# Reading a nanobody interface, one change at a time

Target, SRPBCC domain-containing protein from Actinomycetes: MSDTQQAEVVEGQADTVEVTALLTHDINHVWHVLTTNDGAAAFLGEGATLGSKGEHWRAADGSHGVWRSYHPMEQVRVSWHASEDAPRSIVDLHLAPAGEQTSVTVRHEPVDDSAGMSARWRAALDRIDALAGD

Starting nanobody, the first working design, with each chain numbered straight through from its first residue: QVQLVESGGGLVQAGGSLRLSCAASGFTLSDYDAAWYRQAPGKEREWVAAIEPDGSSTRYADSVKGRFTISRDNAKNTVYLQMNSLKPEDTAVYYCNVWNDGEDSRLEEYWGQGTQVTVSA

Every structure and every outcome below comes from computation; nobody has measured binding here.

## 1. E52H

What happens when the binder's E52, in CDR2, becomes a histidine? The E52H mutant comes out far behind the working design in the prediction, so the working design stays as it is.

Before the change, E52 forms a salt bridge with the target's K53. With H52 in its place, the model no longer settles on a placement it trusts, so no new contact can be read. A likely reason is charge: glutamate is negative and suits a lysine, while histidine is mostly neutral and, when charged, positive.

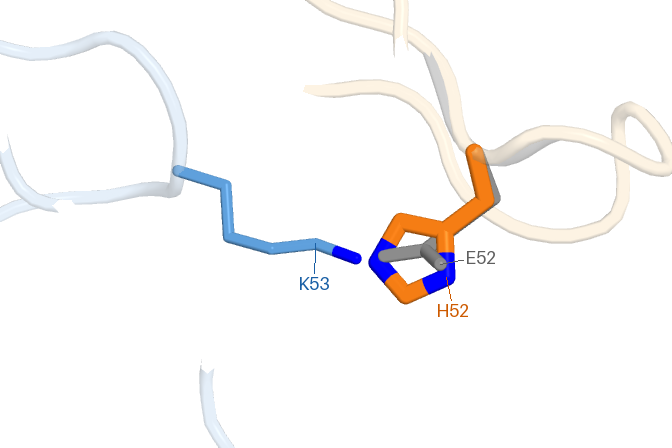
Close-up of E52H laid onto the earlier design's pose, with the old side chain in gray, the new one in orange and the target's K53 in blue. Each close-up shows one of several predicted models, with close polar atoms joined by dashes; only those that persist from model to model count as bonds in the text.

## 2. W99Y

The binder's W99 sits in CDR3. Can another aromatic residue, tyrosine, take over from it? In the prediction W99Y comes out far behind, and the working design is kept.

W99 covers a good deal of ground: it lies against the target's K53, G54 and R68, and its side chain hydrogen bonds to the backbone of R68. The tyrosine mutant gives no reliable pose. Tyrosine is aromatic and can hydrogen bond too, so the loss probably comes from its smaller size, which leaves less surface to cover the same three residues.

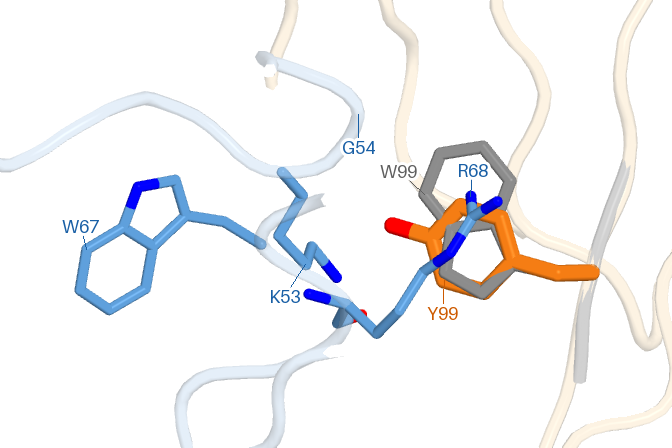
Close-up of W99Y laid onto the earlier design's pose, with the target's K53, G54, W67 and R68 drawn.

## 3. E52N

Back at position 52 in CDR2, would asparagine do, being polar and only a little smaller than glutamate? It would not, by this prediction: E52N comes out far behind, and the working design carries on unchanged.

The contact at stake is again the salt bridge from the binder's E52 to the target's K53. Asparagine can hydrogen bond but has no charge, and the model finds no dependable placement for the mutant. Together with the histidine result, this suggests that the negative charge matters here, and not polarity alone.

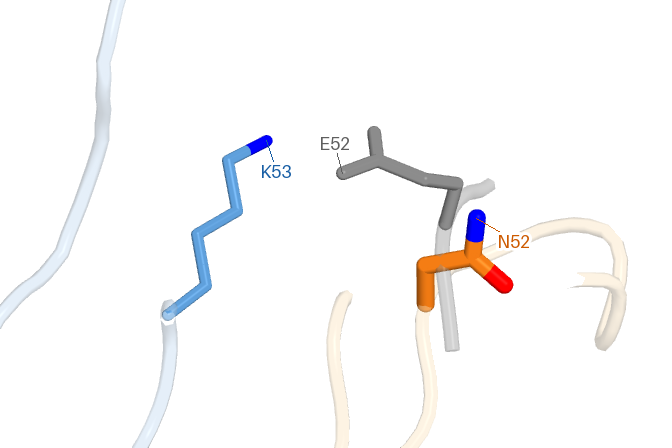
Close-up of E52N, with the target's K53 drawn.

## 4. D33P

D33 lies in CDR1 of the binder. What if it becomes a proline? The D33P mutant falls far behind in the prediction, and the working design remains in place.

D33 touches the target's K53 and forms a salt bridge with it, which makes it a partner to E52 in holding the same lysine. Once proline is there, the predicted complex is too uncertain to read. Proline has no charge to offer K53, which probably accounts for at least part of the loss; its stiff backbone may matter as well, but this mutant cannot separate the two.

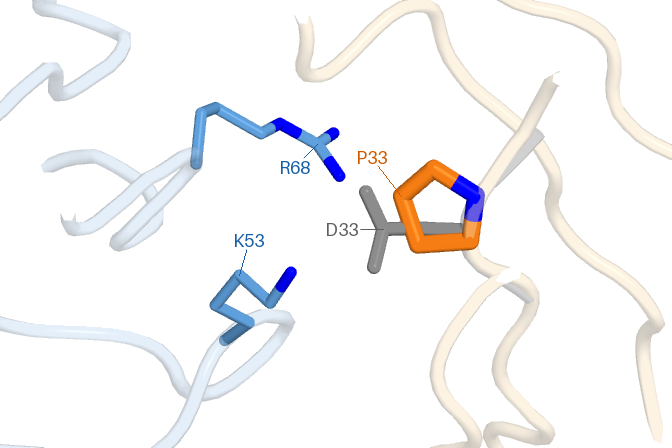
Close-up of D33P laid onto the earlier design's pose, with the target's K53 and R68 drawn.

## 5. S105K

How does a long, positively charged side chain fare at S105, a small CDR3 residue of the binder? Poorly: S105K comes out far behind in the prediction, and the working design is not replaced.

S105 rests against the target's I90 and hydrogen bonds to the target's D92 and R107. In the mutant those contacts are gone, and K105 instead makes a hydrogen bond from its own backbone to the target's R77. Nearby, the binder's G102 loses its backbone hydrogen bond to that same R77. Lysine is probably too bulky, and its charge unwelcome near R77 and R107.

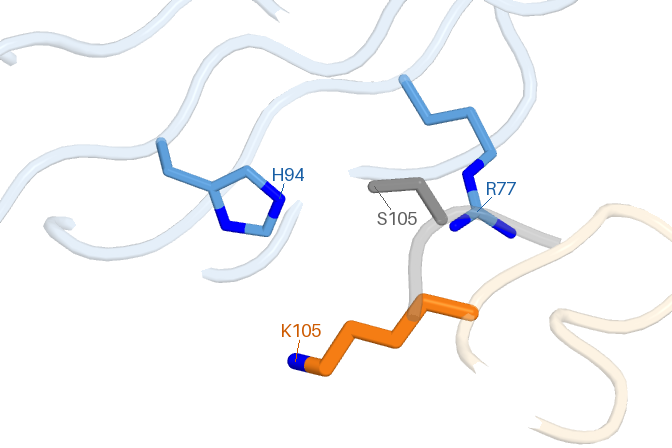
Close-up of S105K, with the old binder laid onto the new pose and the target's R77 and H94 drawn.

## 6. L107T

The binder's L107 is a greasy CDR3 residue. What does a smaller, more polar threonine do in its place? L107T comes out far behind in the prediction, leaving the working design as it was.

L107 presses against the target's R68 and I90, and its backbone hydrogen bonds to the target's R88. The threonine mutant yields no pose worth trusting. Threonine has less nonpolar surface to lay against I90 and the carbon chain of R68, which is a reasonable guess at the cause.

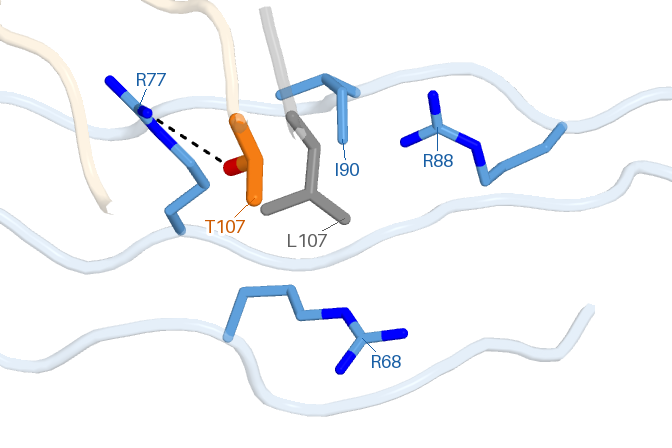
Close-up of L107T, with the target's R68, R77, R88 and I90 drawn.

## 7. E109I

Near the end of CDR3 sits the binder's E109. Could it be swapped for isoleucine, a nonpolar residue? The prediction puts E109I far behind, so the working design is retained.

The binder's E109 forms salt bridges with two target arginines, R68 and R88. With isoleucine there, the model loses its grip on where the binder sits. An uncharged side chain cannot answer two positive ones, and that missing charge is the likely reason.

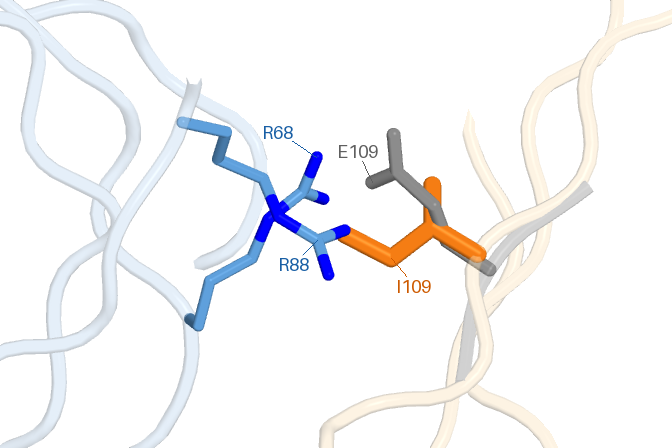
Close-up of E109I laid onto the earlier design's pose, with the target's R68 and R88 drawn.

## 8. L107E

If arginines surround this part of CDR3, might a glutamate at position 107 do better than the binder's leucine? L107E comes out far behind in the prediction, and the working design stands.

The contacts alone would not have foretold this. E107 does form salt bridges with the target's R68 and R88, and it still touches I90, though the backbone hydrogen bond to R88 is lost. One plausible reading is that placing a charged group beside the nonpolar I90 costs more than the new salt bridges return.

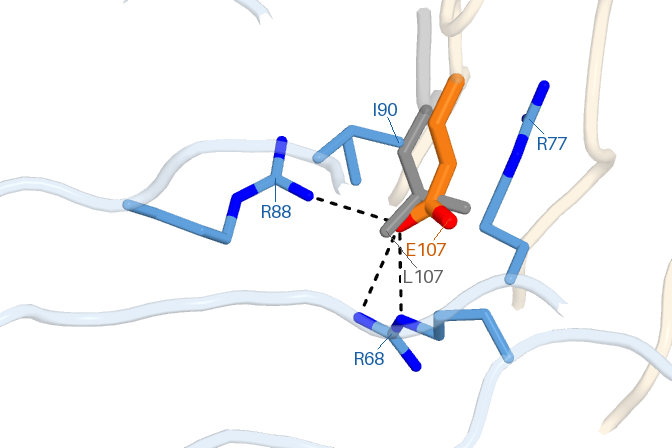
Close-up of L107E, with the target's R68, R77, R88 and I90 drawn.

## 9. W99F

Tyrosine has been tried at W99 in CDR3; what about phenylalanine, an aromatic with no polar group at all? W99F also comes out far behind in the prediction, with no update to the working design.

The contacts at risk are the same: W99 against the target's K53, G54 and R68, plus the side chain's hydrogen bond to the backbone of R68. Again no trustworthy pose emerges. Phenylalanine is smaller than tryptophan and has nothing to hydrogen bond with. As tyrosine keeps a polar group and fares no better, tryptophan's size looks like the shared loss.

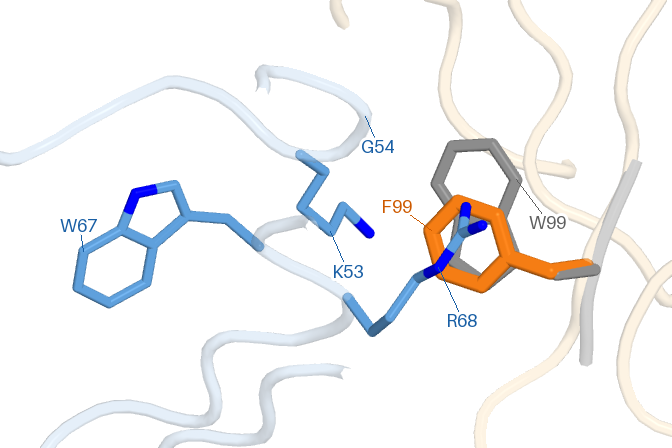
Close-up of W99F laid onto the earlier design's pose, with the target's K53, G54, W67 and R68 drawn.

## 10. L107I

Isoleucine has the same atoms as leucine, arranged differently. Does that make it a safe exchange at the binder's L107? Not quite: L107I comes out behind in the prediction, though by less than the earlier mutants, and the working design holds.

I107 still lies against the target's R68 and I90 and adds R77, but the backbone hydrogen bond to R88 disappears and the whole binder shifts in its pose. The side chain stays equally nonpolar, so the difference may lie in its shape, which branches closer to the backbone.

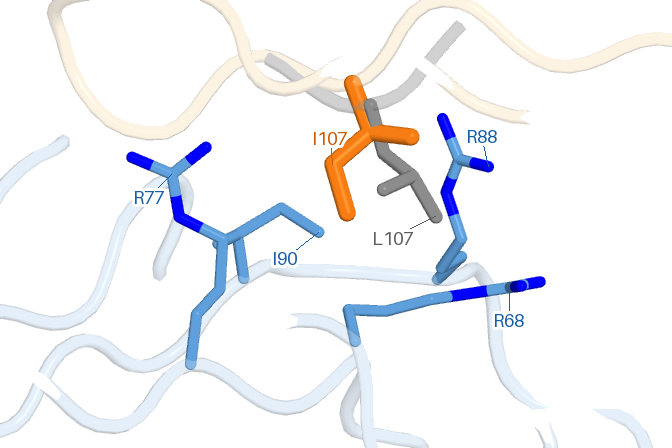
Close-up of L107I, with the target's R68, R77, R88 and I90 drawn.

## 11. S105E

Lysine has been tried at S105 in CDR3. Does the opposite charge, glutamate, suit the spot better? S105E comes out far behind in the prediction too, and the working design is unchanged.

The serine's contact with the target's I90 and its hydrogen bonds to the target's D92 and R107 are what the change puts at risk, and the mutant has no well-defined pose to show what replaces them. Since a long side chain of either charge fails, the likely common problem is bulk, or charge of any sign, where a small neutral residue sat.

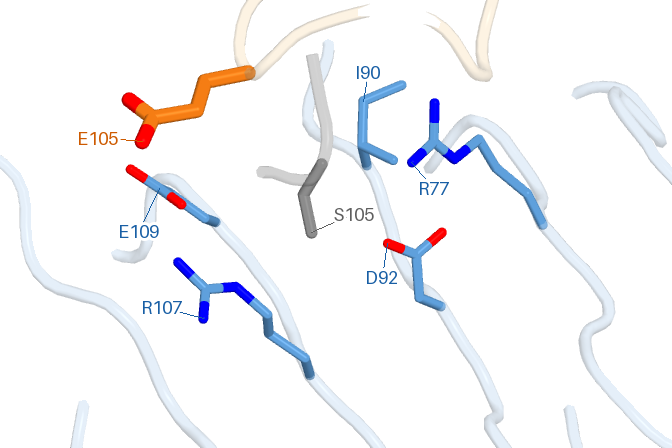
Close-up of S105E laid onto the earlier design's pose, with the target's R77, I90, D92, R107 and E109 drawn.

## 12. D104W

The binder's D104, in CDR3, is small and negatively charged. What does a large tryptophan do there? D104W comes out ahead in the prediction, by a clear margin, and becomes the working design.

D104 makes only slight contact with the target's R107 and E109. W104 lies against the target's H94, T105 and R107, so a side chain at the margin now takes a real part in the interface. The gain probably comes from the broad aromatic surface, which can cover far more of the target than aspartate can.

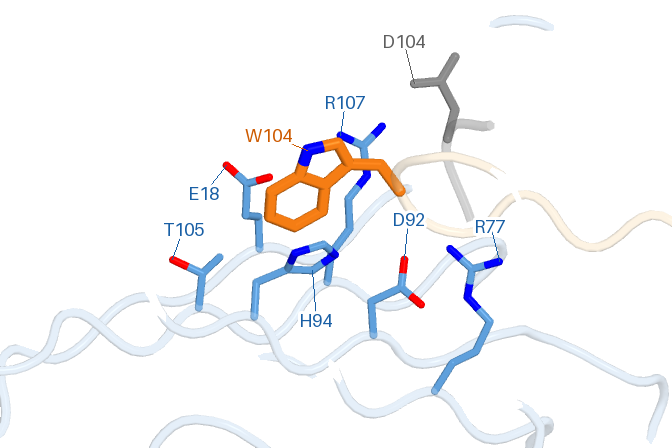
Close-up of D104W, with the target's E18, R77, D92, H94, T105 and R107 drawn.

## 13. E108P

With W104 now in the working design, what follows when the binder's E108, a CDR3 residue with no steady contact to the target, becomes proline? E108P comes out behind in the prediction, and the working design keeps its glutamate.

P108 touches nothing steadily either, so any effect must be indirect. Among its neighbors, D101 gains a salt bridge with the target's K53 and a contact with S69, and the binder's E109 lies against R88. Against that, S105 and R106 lose backbone hydrogen bonds to the target's D92 and R77. Proline's rigid backbone may be reshaping the loop.

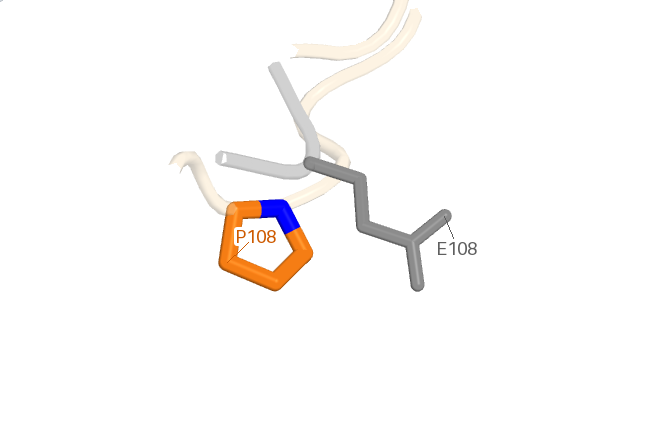
Close-up of E108P, where no target residue is close enough to be drawn.

## 14. E109W

Can tryptophan replace the binder's E109 in CDR3, offering the two arginines a flat aromatic face instead of a charge? E109W comes out far behind in the prediction, and the working design does not move.

E109 holds the target's R68 and R88 through salt bridges, and the tryptophan mutant leaves the model without a clear answer on placement. Isoleucine failed here as well. What both replacements lack is the negative charge, which is the simplest explanation for the two results.

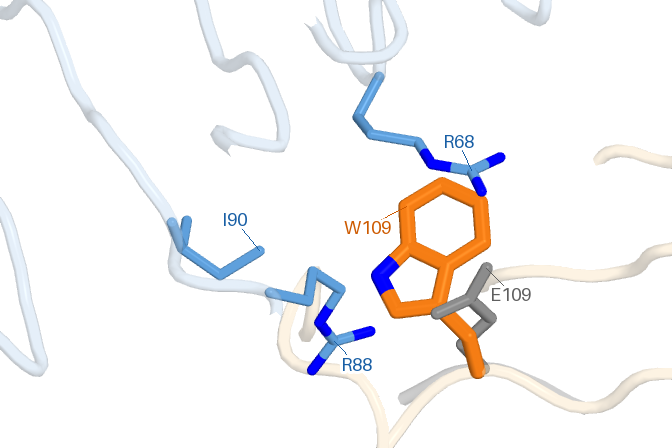
Close-up of E109W laid onto the earlier design's pose, with the target's R68, R88 and I90 drawn.

## 15. L107F

Threonine, glutamate and isoleucine have all been seen at the binder's L107. What about phenylalanine, which is nonpolar but larger? L107F comes out ahead in the prediction, clearly so, and is carried forward alongside W104.

In the working design L107 touches the target's R68 and I90. F107 keeps both and reaches R88 as well. Its larger, flat nonpolar ring probably covers I90 and the neighboring arginine side chains more fully.

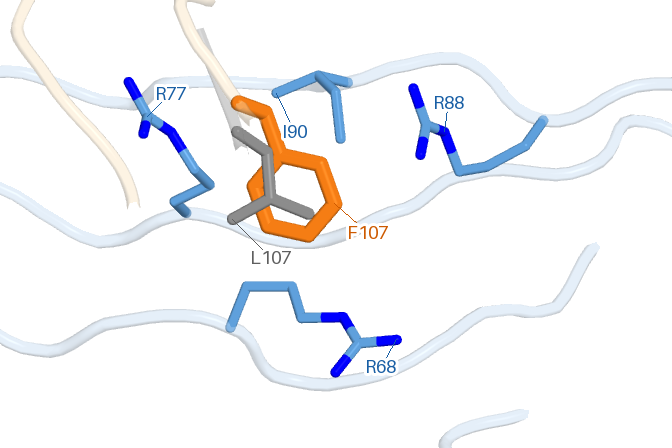
Close-up of L107F, with the target's R68, R77, R88 and I90 drawn.

## 16. R59K

Arginine and lysine are both long and positive. Does it matter which one the binder carries at position 59, in CDR2? In the prediction it does: R59K comes out ahead, again clearly, and joins the working design.

The contacts don't say why. R59 lies against the target's S52, and K59 does the same, with no other difference at this position.

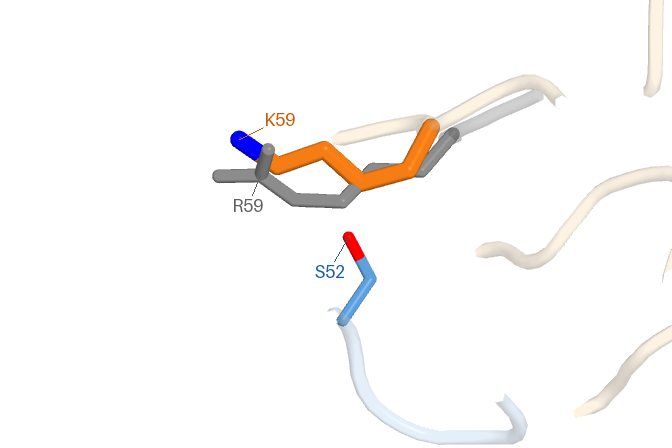
Close-up of R59K, with the target's S52 drawn.

## The best design

The best design overall is the last working design, which carries D104W + L107F + R59K and comes out far ahead of the starting nanobody in the prediction: QVQLVESGGGLVQAGGSLRLSCAASGFTLSDYDAAWYRQAPGKEREWVAAIEPDGSSTKYADSVKGRFTISRDNAKNTVYLQMNSLKPEDTAVYYCNVWNDGEWSRFEEYWGQGTQVTVSA

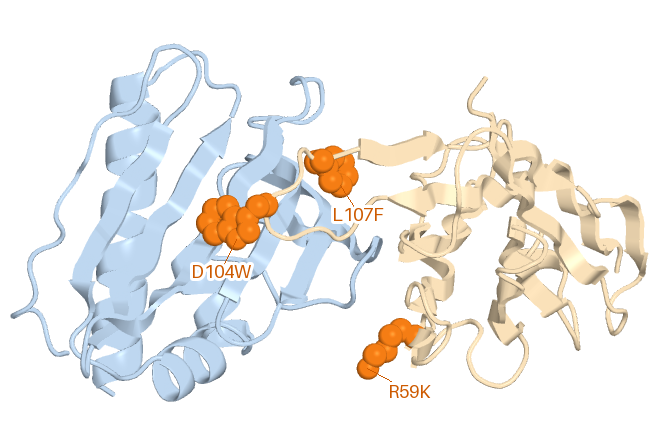
The whole final complex, with the target in pale blue, the binder in pale orange and the side chains that differ from the start shown as orange spheres.

## What this target wants from a binder

The predictions favor a binder that meets this target's positive residues with negative ones. The target's K53 is held by D33 and E52, and its R68 and R88 by E109. Each replacement tried at those three binder positions removes the negative charge and falls far behind, though the proline at 33 also alters the backbone.

Between these charges, the predictions favor broad, nonpolar side chains. Position 99 wants tryptophan, since both smaller aromatics fail. Position 107 wants a large nonpolar side chain against I90 and the arginines: phenylalanine leads, leucine serves, isoleucine slips, and threonine and glutamate fall far behind. Glutamate's case is a warning that new salt bridges don't guarantee a better prediction. At 104, tryptophan beats aspartate by reaching the region around H94, though no other residue has been tried there.

Position 105 favors a small, neutral residue such as serine, and long charged ones are best avoided. Proline at 108 is also best avoided, even though that residue doesn't touch the target. Lysine is favored over arginine at 59, for reasons the contacts leave open. Two places remain untested: the binder's E44 and E103 sit near the target's E84 and E74, where like charges may repel.